# Nanobody variants against a quercetin 2,3-dioxygenase C-terminal cupin domain-containing protein from Actinomycetes

Target: MPDEAGITPGYEQLEIDHELLAGGLVPVASGMPDYADHSAIRIKNKYAAMHVARLQPGQAPITLPDAPFLHVFVARGEASMEGVGILAEGDAVRLSGGGGQQMTTGAGAEIIVWEMHATIAG

Starting nanobody (both chains are numbered sequentially): EVQLVESGGGLVQPGGSLRLSCAASDYTFIRLITGWYRQAPGKGREFVAAITHFGGTDYADSVKGRFTISRDNSKNTVYLQMNSLRAEDTAVYYCAALILSGGVREYWGQGTQVTVSS

Modelled complex:
Amino acid sequence: MPDEAGITPGYEQLEIDHELLAGGLVPVASGMPDYADHSAIRIKNKYAAMHVARLQPGQAPITLPDAPFLHVFVARGEASMEGVGILAEGDAVRLSGGGGQQMTTGAGAEIIVWEMHATIAG
Amino acid sequence: EVQLVESGGGLVQPGGSLRLSCAASDYTFIRLITGWYRQAPGKGREFVAAITHFGGTDYADSVKGRFTISRDNSKNTVYLQMNSLRAEDTAVYYCAALILSGGVREYWGQGTQVTVSS
Repeated sequence: MPDEAGITPGYEQLEIDHELLAGGLVPVASGMPDYADHSAIRIKNKYAAMHVARLQPGQAPITLPDAPFLHVFVARGEASMEGVGILAEGDAVRLSGGGGQQMTTGAGAEIIVWEMHATIAG
Repeated sequence: EVQLVESGGGLVQPGGSLRLSCAASDYTFIRLITGWYRQAPGKGREFVAAITHFGGTDYADSVKGRFTISRDNSKNTVYLQMNSLRAEDTAVYYCAALILSGGVREYWGQGTQVTVSS
């Protein structure tokens, strides 16, 4: 019972907001064992994790997770992805065959990255 | 401030159907994950179903094949279609979402009652 256990949404939100200021990928939801000790929200899918990054102008590139399937969405701003080019706000890219691509921004961006180690039914 | 509003609950006979809706009060943000959870009297809150912003879904084993989660981006609404309802599905159903706005935050609705009874 999360709300009776004294855990408030604000605690996890505050830690996530702080980590986003660092400009790297922050796992925010997962069912994967690899993220079990992280403060990310647990979901039932044991093969997926969702990350958010708030890319700052001038920061070093970030590297996408190493996974067979990636879904990258630009929620705000504009970003450049190695091997793909410029992604504007609202653009999405599905990648298969592994990760590791670098992403940069000129003026700032907010991106959502799903890593998936199995096919999502849907 | 974001508010999630559930609707569509009610009283239904066993074998019947209901469709729950979860609408957000503000269309300017992105629901990264939206899920349904339920709590029966005297029991803990349990996961029912979830959907991602790109359409990936997940279900609790107890509802798989009977419930379908879906979304309509034009209405900023997530639905839970509940078919072949059983007495054990009686619960308060909560919508919850992980929402990207000024940061990443978790929001919960107030709940809607579903009662399956003859």

Every structure and binding effect described here was computed, not measured.

## Variant 1: phenylalanine in place of Thr52, arginine in place of Leu100

These substitutions, in the binder's CDR2 and CDR3, were predicted to diminish binding. Neither the starting design nor the variant could be placed reliably on the target, so contacts offered no explanation. The starting design remained the reference, the running best against which each variant was compared.

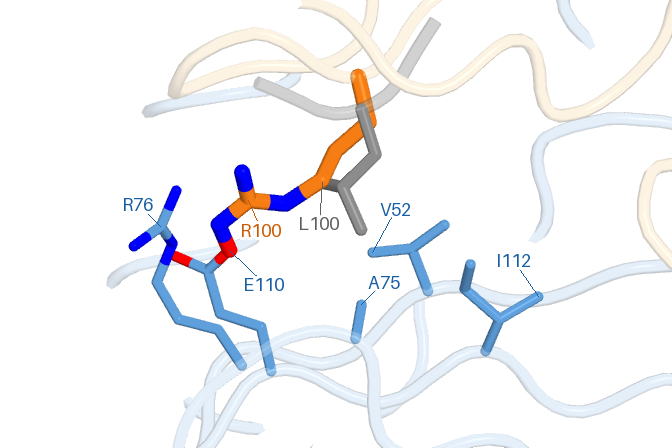
Arginine in place of Leu100 near target Val52, Glu110 and Ile112, with the old side chain gray, the new one orange and target residues blue. Dashes in these pictures mark polar contacts in a single prediction; the discussion ignores those that don't recur across predictions.

## Variant 2: tryptophan in place of Leu100, arginine in place of Gly102

This CDR3 pair was predicted to boost binding, and it became the reference. A well-defined pose emerged, with Trp100 lying against the target's strand residues Val52, Ala53, Glu110, Ile111 and Ile112, and Arg102 forming a backbone hydrogen bond to target Arg54. A broad indole ring plausibly suited this largely nonpolar patch, although the two substitutions could not be credited separately.

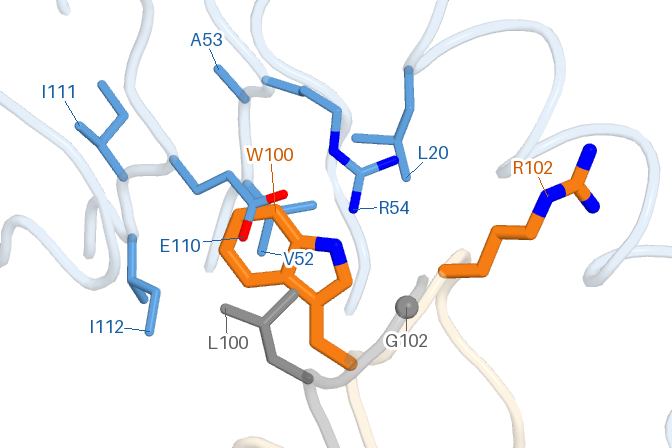
Tryptophan in place of Leu100 and arginine in place of Gly102, with target Val52, Arg54 and Ile112.

## Variant 3: arginine in place of Val104

Predicted binding was sharply diminished by this CDR3 substitution. Val104 had rested against target Ile16 and Val28, whereas the variant had no dependable pose. A long, charged side chain was probably a poor match for those aliphatic neighbors.

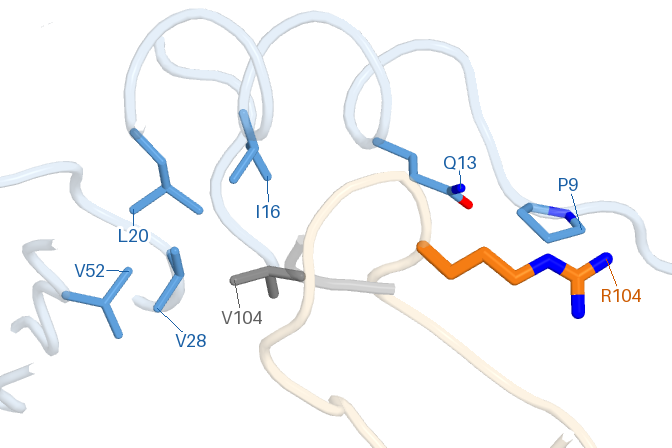
Arginine in place of Val104, laid onto the earlier design's pose, with target Ile16, Leu20 and Val28.

## Variant 4: asparagine in place of Asp58

This CDR2 substitution was predicted to diminish binding. Asp58 had touched the target's loop residue Lys44 and hydrogen-bonded to the backbone of Asn45; with asparagine, the pose became uncertain. The two side chains are similar in size, which suggested that the carboxylate mattered, perhaps as a stronger hydrogen-bond acceptor beside a lysine.

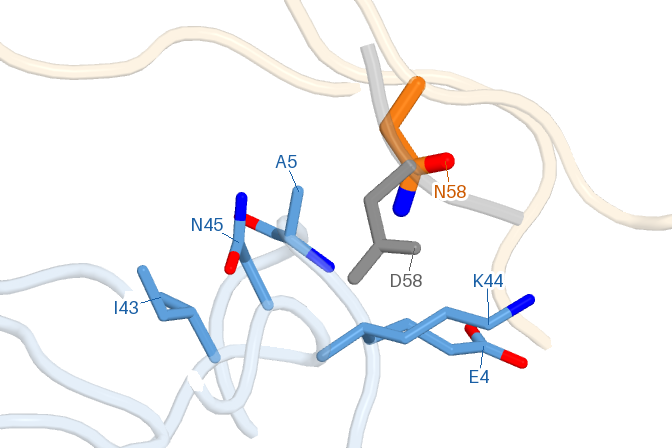
Asparagine in place of Asp58, with target Ile43, Lys44 and Asn45.

## Variant 5: leucine in place of Phe54, threonine in place of Ser101

Together, these substitutions diminished predicted binding. In the reference, Phe54 of CDR2 met target His71 and Trp114, and Ser101 of CDR3 made a backbone hydrogen bond to target Arg54. The variant could not be positioned with confidence. Either the loss of ring-to-ring packing or an added branch beside that hydrogen bond might have been responsible.

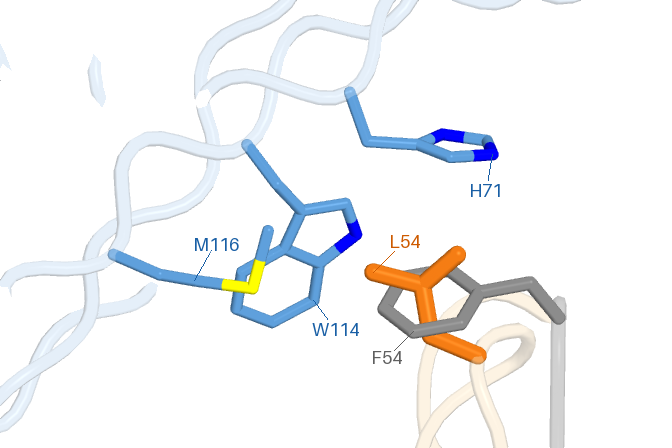
Leucine in place of Phe54, with target His71, Trp114 and Met116.

## Variant 6: leucine in place of Gly103

This CDR3 substitution was predicted to boost binding greatly, and the variant became the reference. Gly103 had only grazed the target's helical residues Asp17 and Leu20, while leucine settled against Asp17 and Leu21, apparently supplying nonpolar surface that glycine lacked.

The pose also shifted. Binder Trp100 reached target Leu20, and binder Arg105 exchanged a hydrogen bond to target Gln13 for a salt bridge with Asp17. Binder Val104 and Trp108 lost contact with target Ile16 and Ile7, respectively. The benefit may therefore have come partly from the rearrangement.

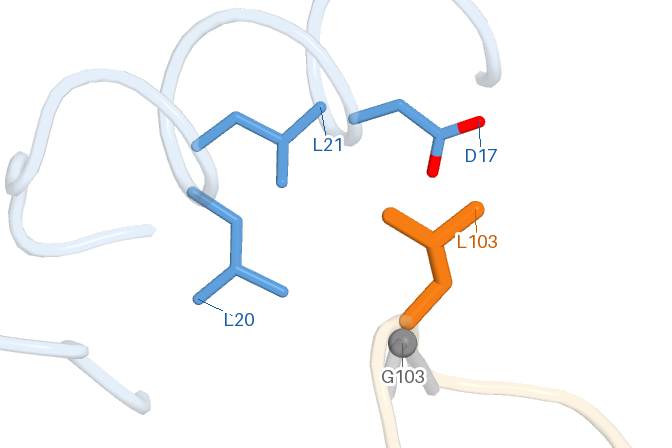
Leucine in place of Gly103, with target Asp17, Leu20 and Leu21.

## Variant 7: histidine in place of Leu98

Binding was predicted to diminish markedly with this CDR3 substitution. Leu98 had nestled against target Val28 and Ile41, and the variant lacked a trustworthy pose. A flat, polar ring probably fitted those branched hydrocarbons less well than leucine.

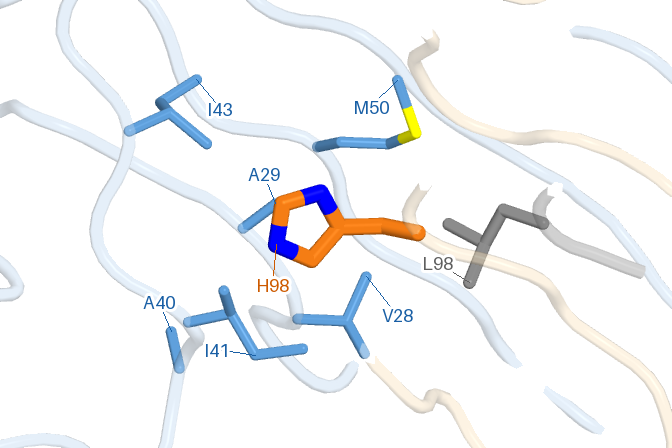
Histidine in place of Leu98, with target Val28, Ala29 and Ile41.

## Variant 8: methionine in place of Ile33, aspartate in place of Ser101

The pair was predicted to diminish binding greatly. The binder moved on the target, and CDR1 residue 33 traded contacts with target Ile41 and Met50 for Ile43. Asp101 merely brushed target Arg76, and the backbone hydrogen bond that Ser101 had made to target Arg54 was gone. Either substitution could have driven the shift.

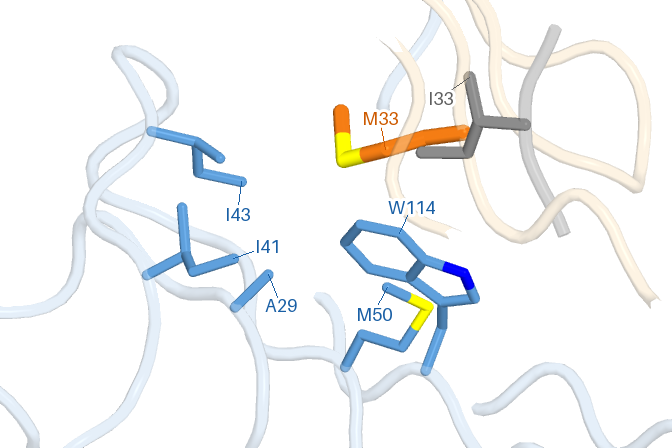
Methionine in place of Ile33, with target Ile41, Ile43 and Met50.

## Variant 9: tyrosine in place of Trp100, glycine in place of Arg102

Predicted binding fell steeply with these CDR3 substitutions. Trp100 had spanned the target from Leu20 across Val52 to Ile112, and Arg102 had made its backbone hydrogen bond to target Arg54. No reliable pose remained. Tyrosine may have covered too little of the patch, or glycine may have loosened the loop.

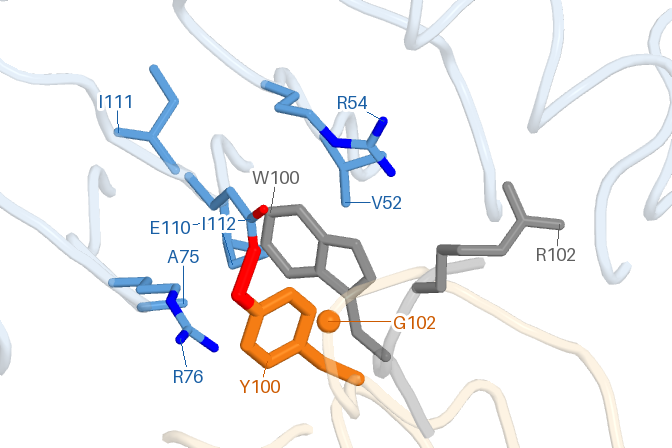
Tyrosine in place of Trp100 and glycine in place of Arg102, with target Val52, Arg54 and Ile112.

## Variant 10: histidine in place of Arg105

On its own, this CDR3 substitution was predicted to diminish binding substantially. Histidine kept arginine's contact with target Gln13 but lost the salt bridge with Asp17. Since histidine is shorter and usually neutral, the result pointed to a need for a far-reaching positive charge.

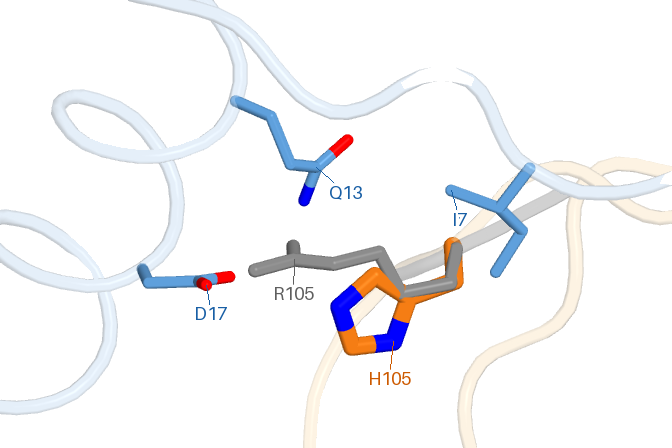
Histidine in place of Arg105, with target Ile7, Gln13 and Asp17.

## Variant 11: glycine in place of Trp100

Removing this side chain greatly diminished predicted binding. The indole had linked the target's helical Leu20 to the strand surface around Val52 and Ile112, and without it the binder's placement was unresolved. This single substitution supported a role for Trp100 as an anchor, though glycine could also have made CDR3 more flexible.

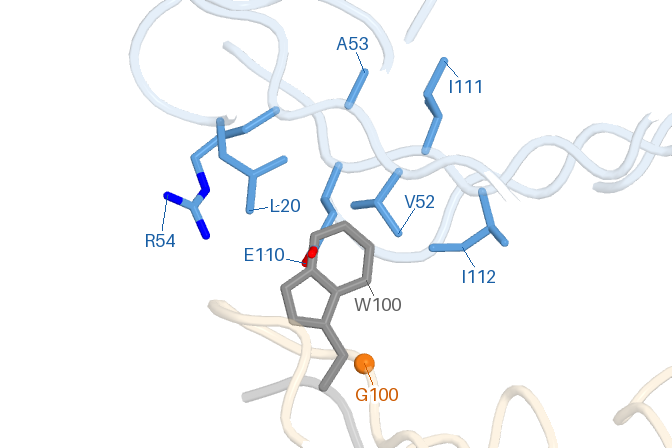
Glycine in place of Trp100, with target Leu20, Val52, Glu110 and Ile112.

## Variant 12: glycine in place of Asp58, arginine in place of Leu103

This combination was predicted to diminish binding severely. Asp58 had lain against target Lys44, and Leu103 against target Asp17 and Leu21; the variant had no well-defined pose. Arginine might in principle have paired with Asp17, but any such benefit seemed outweighed by the loss of the leucine, the carboxylate or both.

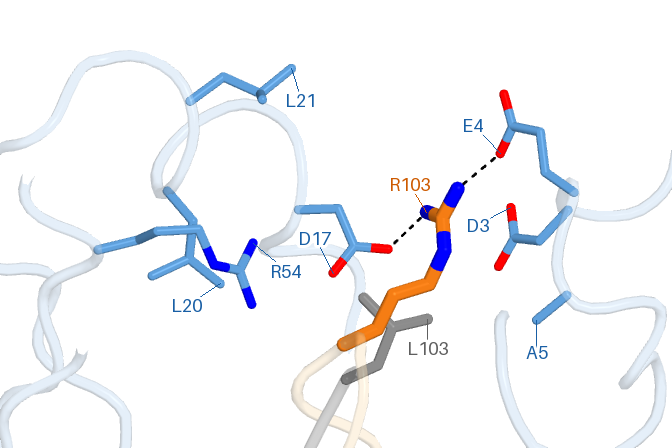
Arginine in place of Leu103, with target Asp17, Leu20 and Leu21.

## Variant 13: asparagine in place of Asp58, serine in place of Leu103

Here the prediction was for greatly diminished binding. The same reference contacts, with target Lys44, Asp17 and Leu21, gave way to an uncertain pose. Small, polar serine probably could not replace leucine against the helix, but Asn58 had already been unfavorable alone, so serine's share was unknown.

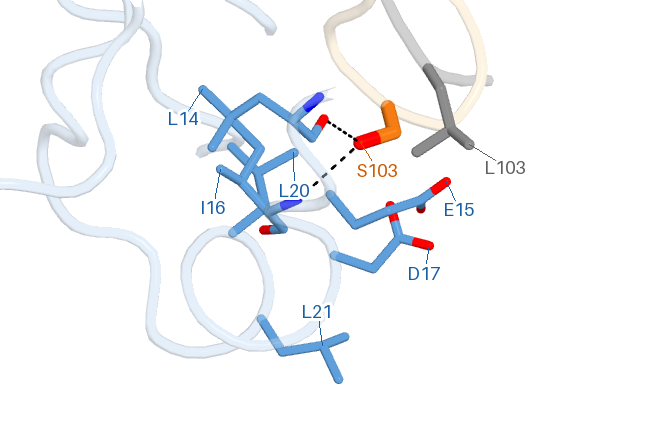
Serine in place of Leu103, with target Asp17, Leu20 and Leu21.

## Variant 14: tryptophan in place of Glu106

This CDR3 substitution was predicted to diminish binding strongly. Glu106 had sat against target Ala40 and Ile41, and the variant could not be placed reliably. Although those neighbors were nonpolar, a rigid indole may have been too bulky; the contacts alone did not settle the cause.

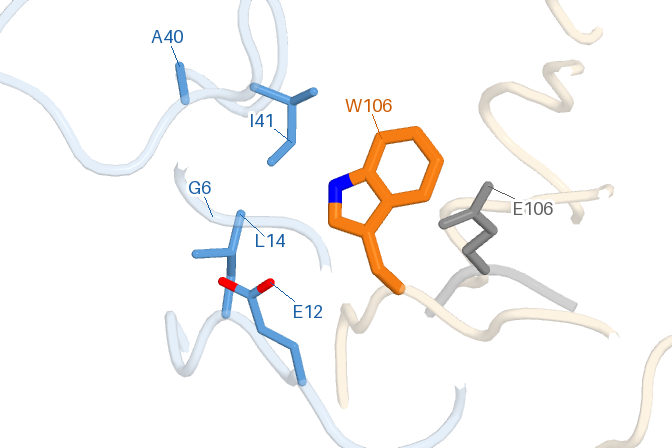
Tryptophan in place of Glu106, with target Leu14, Ala40 and Ile41.

## Variant 15: asparagine in place of Asp58, tyrosine in place of Trp100

A large drop in predicted binding followed these substitutions. Asp58's contact with target Lys44 and Trp100's broad footprint around target Val52 and Ile112 were replaced by an unresolved pose. Tyrosine had thus fared poorly even with Arg102 retained, consistent with a need for the larger ring, though it was never tried alone.

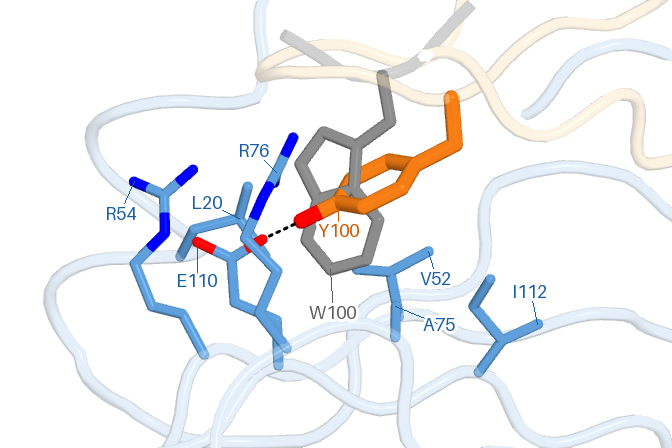
Tyrosine in place of Trp100, with target Leu20, Val52 and Ile112.

## Variant 16: phenylalanine in place of Thr52, glutamate in place of Asp58

This CDR2 pair was predicted to boost binding greatly, and it was carried forward as the reference. Thr52 had touched target Trp114, and phenylalanine kept that contact while also reaching Ile43. Glu58 stayed against target Lys44 and added hydrogen bonds to the backbone of Lys44 and Asn45, presumably because its extra methylene brought the carboxylate closer.

Neither substitution was isolated. Phe52 had also appeared in variant 1, whose outcome may have reflected the accompanying Arg100 or the different CDR3.

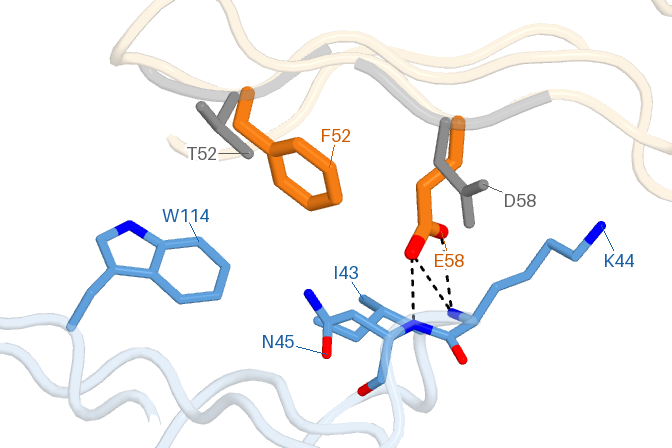
Glutamate in place of Asp58 and phenylalanine in place of Thr52, with target Ile43, Lys44, Asn45 and Trp114.

## Variant 17: leucine in place of Glu58, methionine in place of Val104

Binding was predicted to diminish sharply with this pair, and the pose became unreliable. A leucine side chain could not accept Glu58's hydrogen bonds from the backbone of target Lys44 and Asn45. Methionine may also have been too long for the spot Val104 occupied against target Val28.

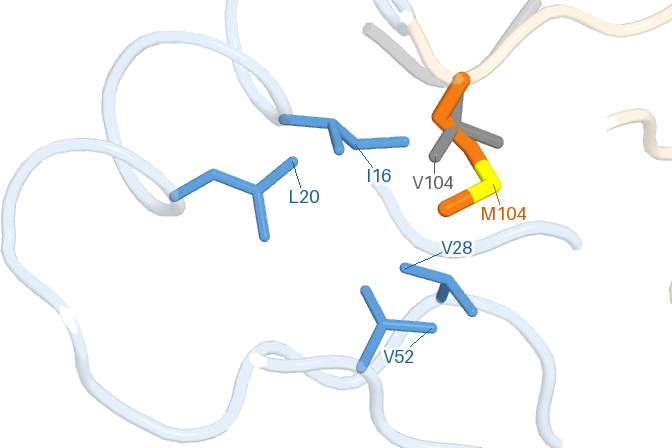
Methionine in place of Val104, with target Ile16, Leu20 and Val28.

## Variant 18: leucine in place of Ile33, tyrosine in place of Leu98

These substitutions greatly diminished predicted binding. Binder residue 33 moved from target Met50 to Ile41, while Tyr98 still touched target Val28 and Ile41, as leucine had. Such modest contact changes did not readily explain so large an effect, though the lost Met50 contact or crowding by tyrosine may have contributed.

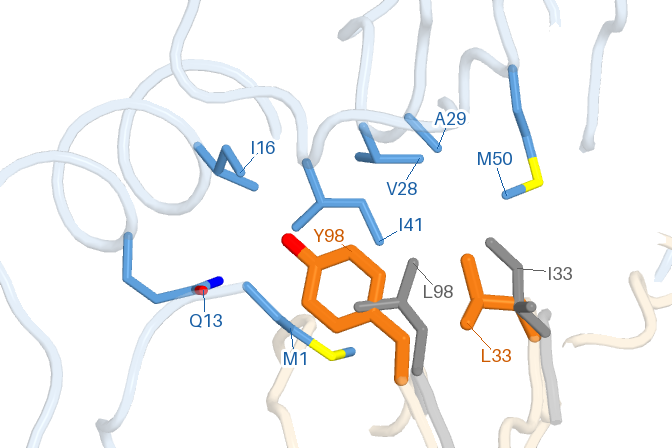
Tyrosine in place of Leu98 and leucine in place of Ile33, with target Val28, Ile41 and Met50.

## Variant 19: asparagine in place of Ile30, valine in place of His53

The two substitutions were predicted to diminish binding. CDR1 residue 30 only skimmed the target, near Ala75 and Glu110, both before and after. In CDR2, valine kept His53's contact with target Ile112 but lost the contact with Phe73 and the hydrogen bond to Trp114, making it the likelier cause.

Elsewhere, binder Ile33 parted from target Met50. New contacts from binder Tyr37 to target Met1, and from binder Phe54 to target Ile112, apparently did not compensate.

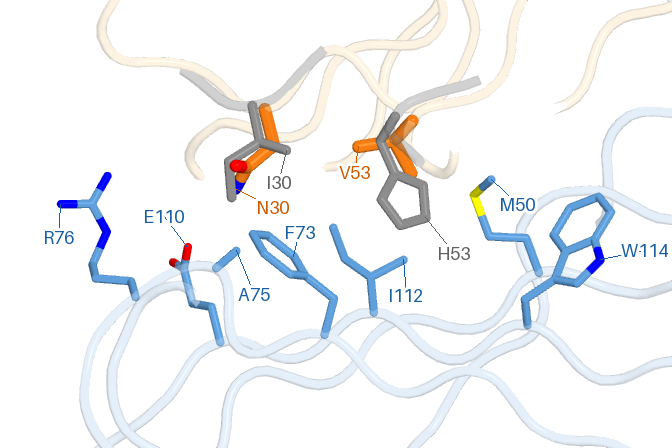
Valine in place of His53 and asparagine in place of Ile30, with target Phe73, Glu110, Ile112 and Trp114.

## The final design

Variant 16 was the best overall, with a confidently modelled interface and far stronger predicted binding than the start. It carried the substitutions Phe52, Glu58, Trp100, Arg102 and Leu103.

Final sequence: EVQLVESGGGLVQPGGSLRLSCAASDYTFIRLITGWYRQAPGKGREFVAAIFHFGGTEYADSVKGRFTISRDNSKNTVYLQMNSLRAEDTAVYYCAALIWSRLVREYWGQGTQVTVSS

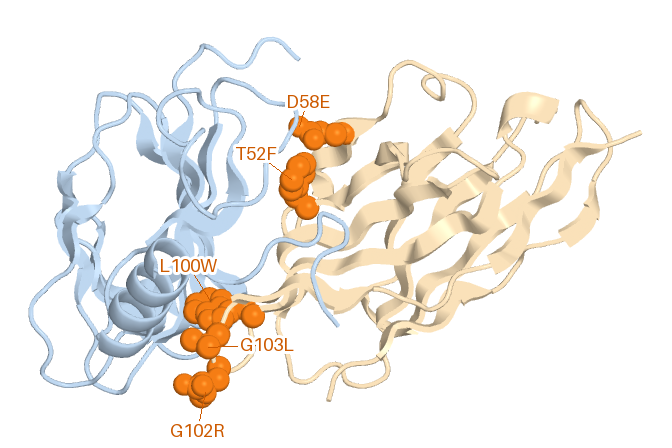
The whole final complex, with the target pale blue, the binder pale orange and the side chains that differ from the start as orange spheres.

## What the predictions favored against this target

In CDR3, the predictions favored a large aromatic, Trp100, across target Leu20 and the strand patch around Val52. Against the target's helix, they favored nonpolar Leu103 beside Leu21 and a long cation, Arg105, paired with Asp17. Aliphatic Leu98 and Val104 suited target Val28, while Ser101 and Arg102 made backbone hydrogen bonds to target Arg54.

In CDR2, the favored design gathered Phe52, His53 and Phe54 around target Trp114, with histidine supplying a hydrogen bond. Position 58 favored a carboxylate, and the best design used glutamate to reach the backbone of target Lys44 and Asn45. Binder Tyr59 and framework Asp61 also engaged that lysine. In CDR1, Leu32 and Ile33 covered target Met50, and Thr28 made a backbone hydrogen bond to target Arg76. Several of these preferences rested on paired substitutions or on contacts alone.

Single substitutions argued against glycine at binder position 100, histidine at 98 or 105, arginine at 104, asparagine at 58 and tryptophan at 106. More broadly, the predictions disfavored shrinking the aromatic anchor, removing the charges facing target Asp17 and Lys44, and putting polar or bulky groups where compact aliphatic side chains already fitted.